The target is a heat-shock protein from an unclassified Sulfurovum.

Target sequence: MLTFEEEIHKALEVLNLPPLITKADIKRQYHHEAKKHHPDIGGDALKMEEISRAYKLLMSYIDNFRYTFNHEEINRVFPELGHNDKFKL

Starting minibinder: SSLELEFTYAFFDFLDAVKAGDERGARRYLNRMLALLREVGLEEAARQIRRAALAVIRDPGSERLADALFDLAFNDKNGPPIADQIEEAASQ

Predicted structure:
Amino acid sequence: MLTFEEEIHKALEVLNLPPLITKADIKRQYHHEAKKHHPDIGGDALKMEEISRAYKLLMSYIDNFRYTFNHEEINRVFPELGHNDKFKL
Amino acid sequence: SSLELEFTYAFFDFLDAVKAGDERGARRYLNRMLALLREVGLEEAARQIRRAALAVIRDPGSERLADALFDLAFNDKNGPPIADQIEEAASQ
């Protein structure tokens, strides 16, 4: 049984997406994969079902993600914005 | 399900037709989507898709309208996306 984290990483792999992405990136890649696997050019319906499942999982994750807005998280993402002189030296 | 996949392909063919300036093709793919929705009894979903897709055809350069249509089909926060409604209806 895959963990949720493993399912997310698999979904990113299926959609050929890096881990640092936007919602728009996911939508564009979903559109791209649908064209690539279109039945008019001999596409694989099972592959397209896998792609659709990956898309749904990623969008569900993003739409239900709870954000934490504290100094620890902000400093982790933007270290130059929150540091004093001791970190610059 | 095959009906959800057929809808998904028709949806993206619609968007590609709009981007190519092919209004006649866009209307053909829209009609295919509507037929699929009505086949499984999703009349309200069909009305929603028709309204949103016609708005896109009338203003094909609007990213906002295209994104709203996309979300209605695949990522609607106000209820189940229409693609999920098709999958659920088809599994009955």

All structures and binding effects described here come from computation, not measurement.

The starting binder is the first reference. The first design swaps D71S in helix 4 and N75G in the following loop. Asp71 forms a salt bridge with target Lys27, while Asn75 touches target Met59 and hydrogen-bonds to target Asp63. The design scores far below the reference and is dropped. It cannot be placed reliably on the target, perhaps because the smaller residues give up both polar links.

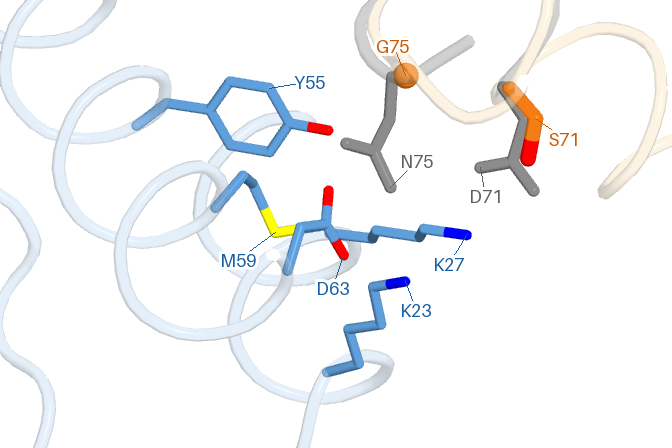
N75G and D71S laid onto the earlier pose, with old side chains gray, new ones orange, and target residues, including Lys27, Met59 and Asp63, blue. Dashes in these pictures mark polar contacts in a single prediction; the description keeps to bonds found in a majority of the models.

Next come L5N in helix 1, F74Q in helix 4 and P81S in a loop. Leu5 rests against target Met48 and Glu49, Phe74 against target Tyr30 and Tyr55, and Pro81 has no lasting partner. The combination is predicted to be advantageous and becomes the reference. Asn5 retains the Met48 contact, Gln74 retains Tyr55, and Ser81 stays free. Neither contact site seems to require a hydrophobic residue, though the contacts do not explain the gain.

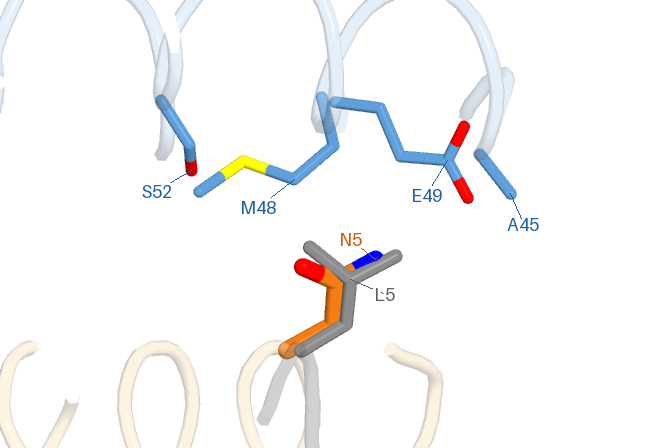
L5N beside target Met48 and Glu49.

The swaps D13E and D16Q in helix 1 accompany Q74I. Asp13 hydrogen-bonds to target His38, Asp16 hydrogen-bonds to target His31 and pairs with target Lys35, and Gln74 touches target Tyr55. This design scores far below the reference. No dependable binding mode emerges; lengthening both aspartates and neutralizing one may upset closely spaced polar contacts.

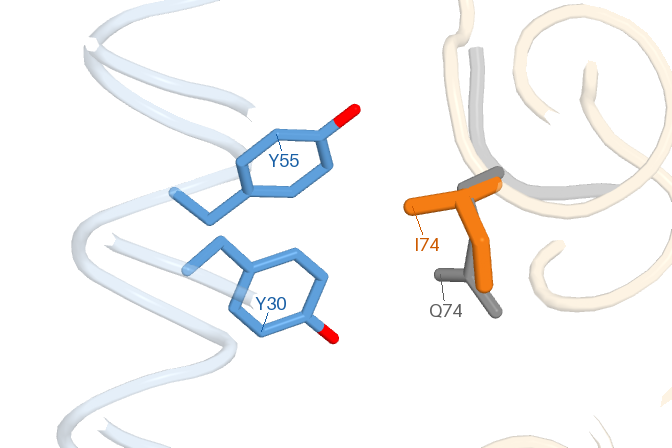
Q74I overlaid on the earlier pose, near target Tyr30 and Tyr55.

Within helix 1, E4Q and F12Y replace a glutamate paired with target Lys56 and a phenylalanine nestled against target Tyr30, His31 and Ala34. The pair is predicted to be very damaging. The binder's placement is uncertain, and either the lost charge or a hydroxyl pushed into a snug site could be responsible.

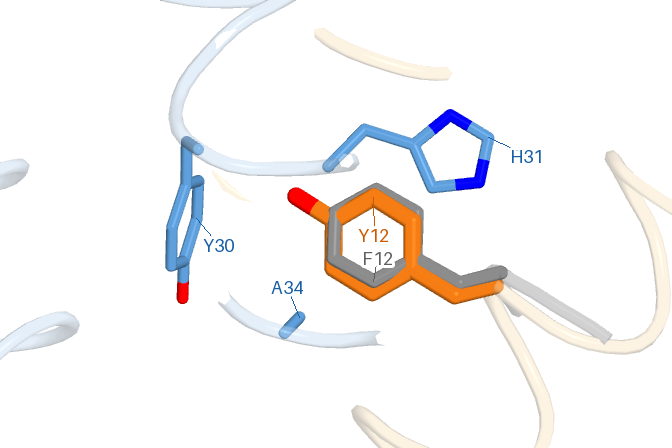
F12Y among target Tyr30, His31 and Ala34.

Another design combines D13H, at the hydrogen bond to target His38, with Q74V, at the contact with target Tyr55. It scores far below the reference, with no trustworthy contacts to inspect. Histidine may be a poor substitute for a compact carboxylate, and branched valine may suit the helix less well.

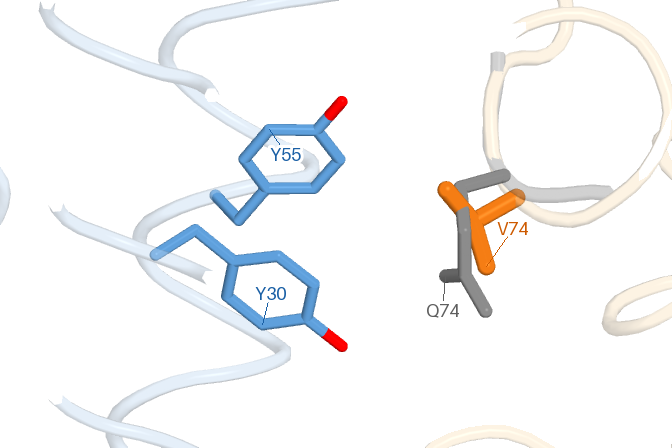
Q74V beside target Tyr30 and Tyr55.

D16E lengthens the binder's partner for target His31 and Lys35, while D67N neutralizes a helix 4 residue that only grazes target Lys27. The predicted damage is large, and the complex is poorly defined. Since glutamate preserves the charge, reach may matter at position 16, although the charge lost at position 67 could also count.

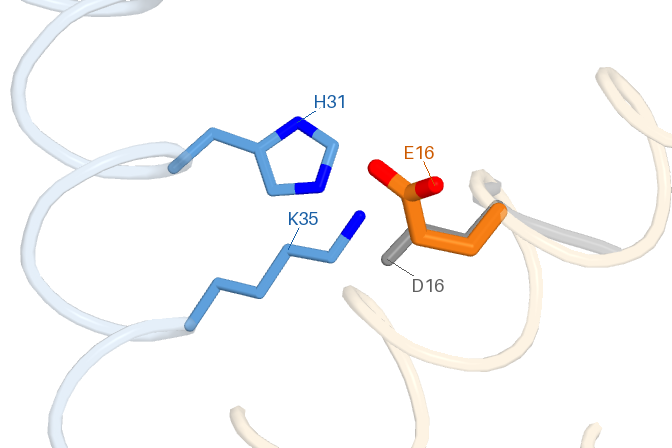
D16E on the earlier pose, with target His31 and Lys35.

With D13E and D71P, the swaps fall on the aspartates that engage target His38 and Lys27, respectively. The result scores far below the reference and lacks a settled orientation. Proline probably disturbs helix 4 as well as removing a salt bridge, which obscures the effect of Glu13.

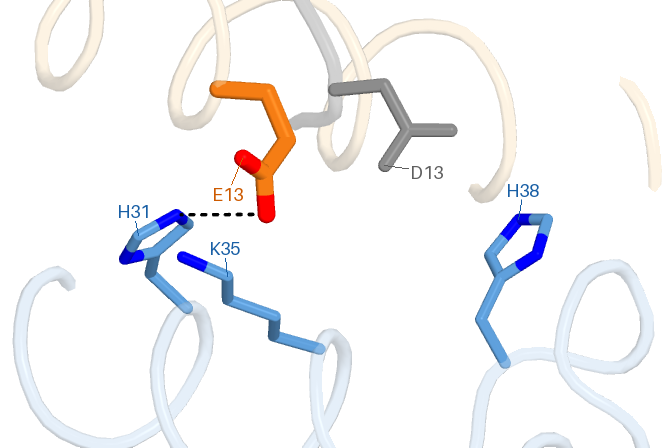
D13E near target His31, Lys35 and His38.

F12T replaces the ring lying against target Tyr30, His31 and Ala34, and N75D alters the loop residue touching target Met59. Together they are predicted to be severely damaging. The new contacts are unresolved, but threonine probably leaves a gap, and aspartate would bring a negative charge near target Asp63.

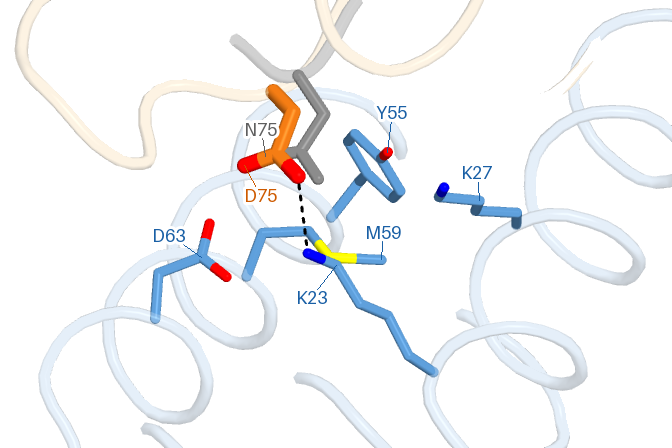
N75D with target Tyr55, Met59 and Asp63.

F12H changes the same ring, this time alongside D84P in helix 5, where Asp84 forms a salt bridge with target Lys56. The design scores far below the reference and yields no convincing complex. A more polar ring and a helix distorted by proline are both plausible causes.

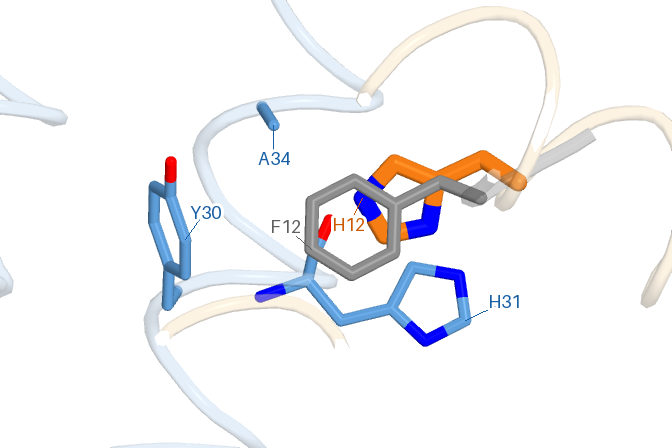
F12H superimposed on the earlier pose, among target Tyr30, His31 and Ala34.

The next swaps are Y9N, D16Y and D71Y. Tyr9, in helix 1, hydrogen-bonds to the backbone of target His37 and lies against target His37, His38, Pro39 and Met48; Asp16 and Asp71 pair with target Lys35 and Lys27. The set is predicted to be highly damaging, leaving the binding mode unclear. Asparagine probably cannot cover the surface that Tyr9 does, and the new tyrosines cannot supply salt bridges.

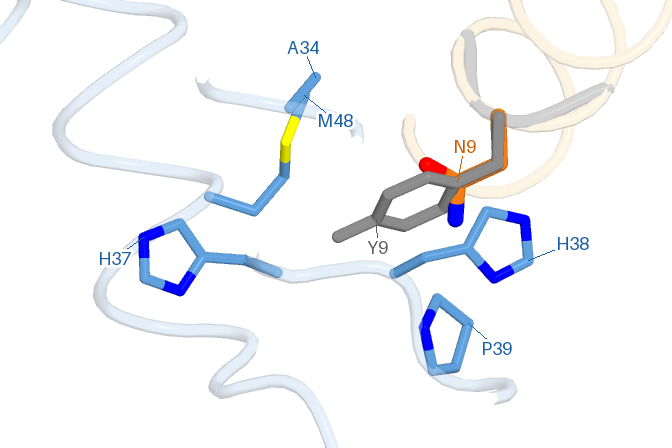
Y9N on the earlier pose, beside target His37, His38, Pro39 and Met48.

E4Q, F12H and D13Q run along helix 1, changing its contacts with target Lys56, the target patch around Ala34, and target His38. This combination scores far below the reference. It finds no reliable fit, possibly because it loses both hydrophobic packing and acidic groups facing a lysine-bearing surface.

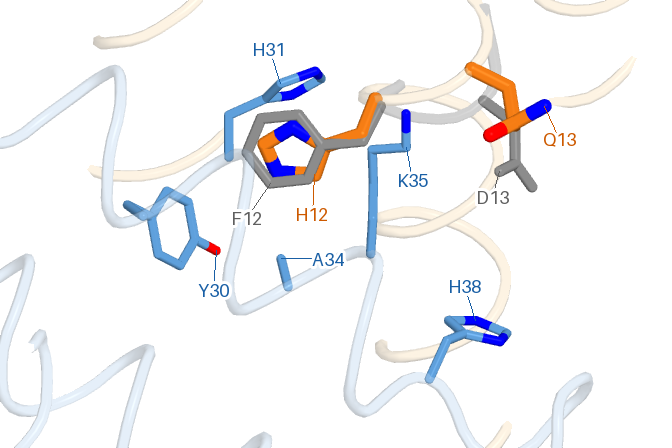
F12H and D13Q with target Tyr30, His31, Ala34 and His38.

Y9R and N75D are joined by R27E in helix 2. Tyr9 covers the target's His37 to Pro39 stretch, Asn75 meets target Met59, and binder Arg27 makes no persistent contact. The swaps are predicted to be strongly damaging. Their geometry is uncertain, but a flexible, charged arginine seems unlikely to reproduce tyrosine's flat packing surface.

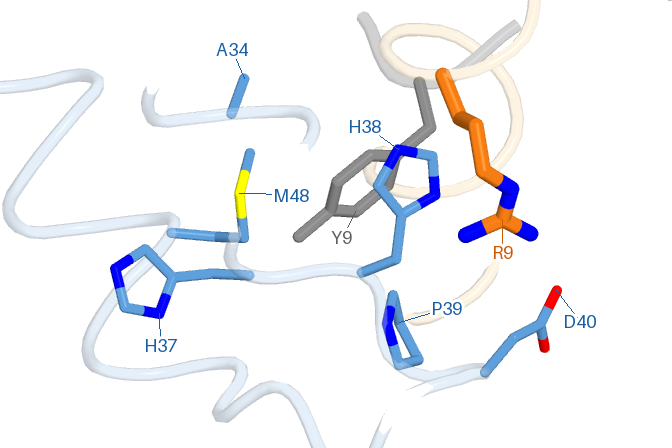
Y9R near target His37, His38, Pro39 and Met48.

S1Q at the amino terminus and E87R in helix 5 replace residues with no regular partner on the target. The design scores above the reference and takes its place. Gln1 reaches target Ala45, and binder Asn75 trades its contact with target Met59 for a hydrogen bond to target Tyr55. These additions may outweigh the repulsion expected as Arg87 approaches target Lys56.

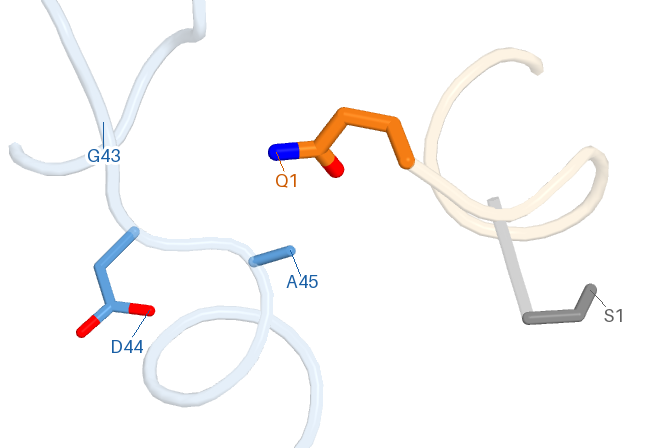
S1Q near target Gly43, Asp44 and Ala45, with the old binder laid onto the new pose.

F70E, D71W and N75Y cluster around the end of helix 4. Phe70 sits against target Lys27, Tyr30 and Tyr55, Asp71 pairs with that lysine, and Asn75 hydrogen-bonds to target Tyr55. This design scores far below the reference, with no clear docking arrangement. Putting a carboxylate in an aromatic site is probably costly, and the two new rings may crowd their neighbors.

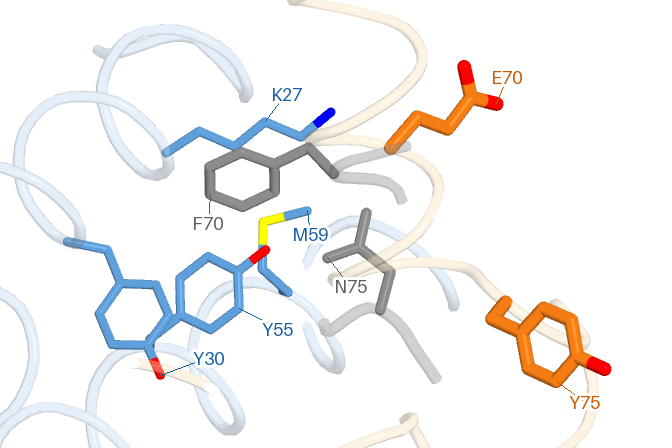
F70E and N75Y on the earlier pose, with target Lys27, Tyr30, Tyr55 and Met59.

E4Q and F70W change the glutamate paired with target Lys56 and the ring against target Lys27, Tyr30 and Tyr55. The pair is predicted to be advantageous, and both swaps enter the reference. Trp70 lies against Lys27 and Tyr55 and hydrogen-bonds to the latter, which phenylalanine's side chain cannot do. Gln4 disengages, binder Asp76 pairs with Lys56, and binder Arg87 no longer sits close to that lysine. Together these changes may offset the loss of binder Asp71's salt bridge and of binder Leu15's contact with target His31. E4Q is tolerated here, which casts suspicion on its companions in the earlier designs.

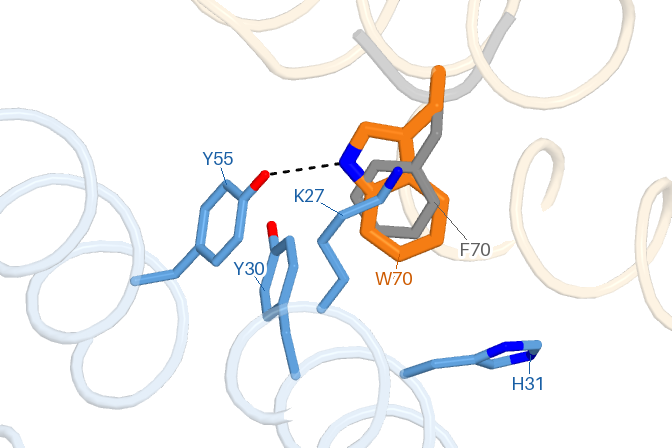
F70W among target Lys27, Tyr30 and Tyr55.

F12V shrinks the side chain facing target Tyr30, His31 and Ala34, while S81D changes a loop serine that just brushes target Lys56. The design scores far below the reference. Val12 touches target His31, Ala34 and Lys35 but misses Tyr30, and binder Thr8, Gln74 and Asn75 also lose contacts. Binder Trp70 now reaches Tyr30, and binder Asp81 and Asp13 gain salt bridges to Lys56 and Lys35. Extra charge pairs apparently cannot make up for the lost ring and its accompanying contacts.

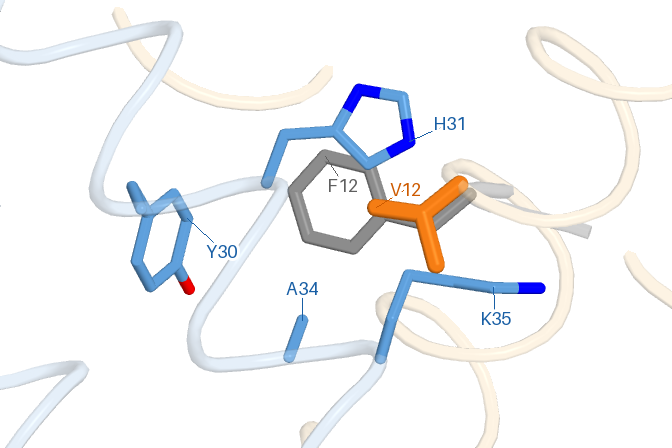
F12V beside target Tyr30, His31, Ala34 and Lys35.

W70F and N75P replace two residues that hydrogen-bond to target Tyr55. They are predicted to be very damaging. Phe70 resumes its former packing and Pro75 touches target Lys56, but both hydrogen bonds vanish. Binder Asp76 loses its salt bridge, and binder Arg87 again approaches Lys56. These costs seem to exceed the benefit of binder Asp71 regaining target Lys27 and binder Lys77 meeting target Asp63.

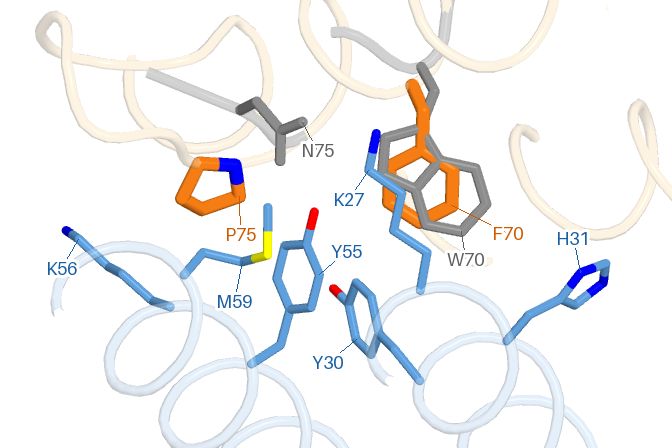
W70F and N75P with target Lys27, Tyr30, Tyr55 and Lys56.

D13Q and N75I alter the hydrogen-bond partners of target His38 and Tyr55. The design scores far below the reference and cannot be positioned with confidence. Isoleucine's side chain cannot hydrogen-bond, and glutamine may lack the length or charge that suits position 13.

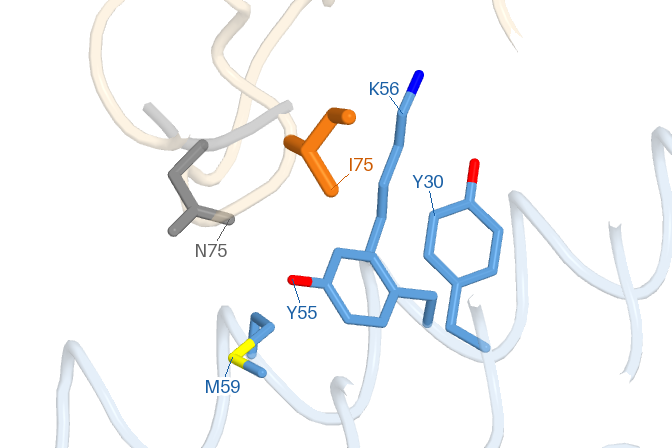
N75I near target Tyr55, Lys56 and Met59.

The best design overall carries S1Q, E4Q, L5N, F70W, F74Q, P81S and E87R. It scores far above the starting binder, and its interface is predicted with confidence.

Final sequence: QSLQNEFTYAFFDFLDAVKAGDERGARRYLNRMLALLREVGLEEAARQIRRAALAVIRDPGSERLADALWDLAQNDKNGPSIADQIREAASQ

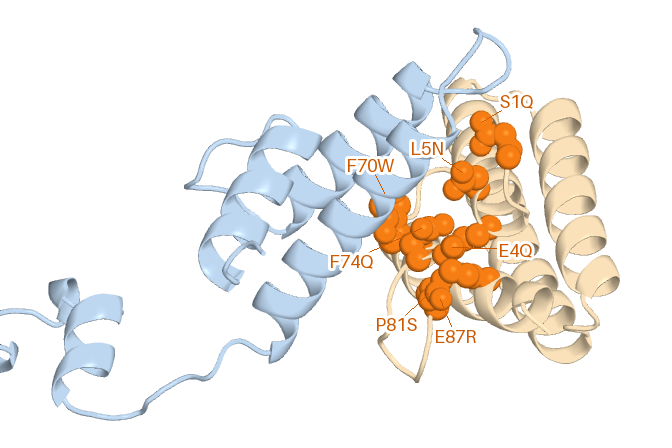
The final complex, with the target pale blue, the binder pale orange, and side chains that differ from the start as orange spheres.

Against this target, the predictions favor two aromatic residues and two short acids on binder helix 1. Tyr9 covers target His37 to Pro39 and Met48, and Phe12 fits against target Tyr30, His31 and Ala34. Asp13 engages target His38, while Asp16 engages target His31 and Lys35. Every design that alters one of these four scores far lower, although none isolates a single swap.

Around helix 4, the predictions favor an aromatic residue at binder position 70, preferably tryptophan, with amides nearby: Trp70 and Asn75 hydrogen-bond to target Tyr55, and Gln74 to target Tyr30. Binder acids meet the target's lysines, Asp67 at Lys27 and Asp76 and Asp84 at Lys56, while binder Gln1, Asn5 and Thr8 add contacts at target Ala45 and Met48. The predictions disfavor designs with smaller or more polar residues at position 12, an acid at 70, replacements for Asp71 or Asn75, or prolines in the contacting helices.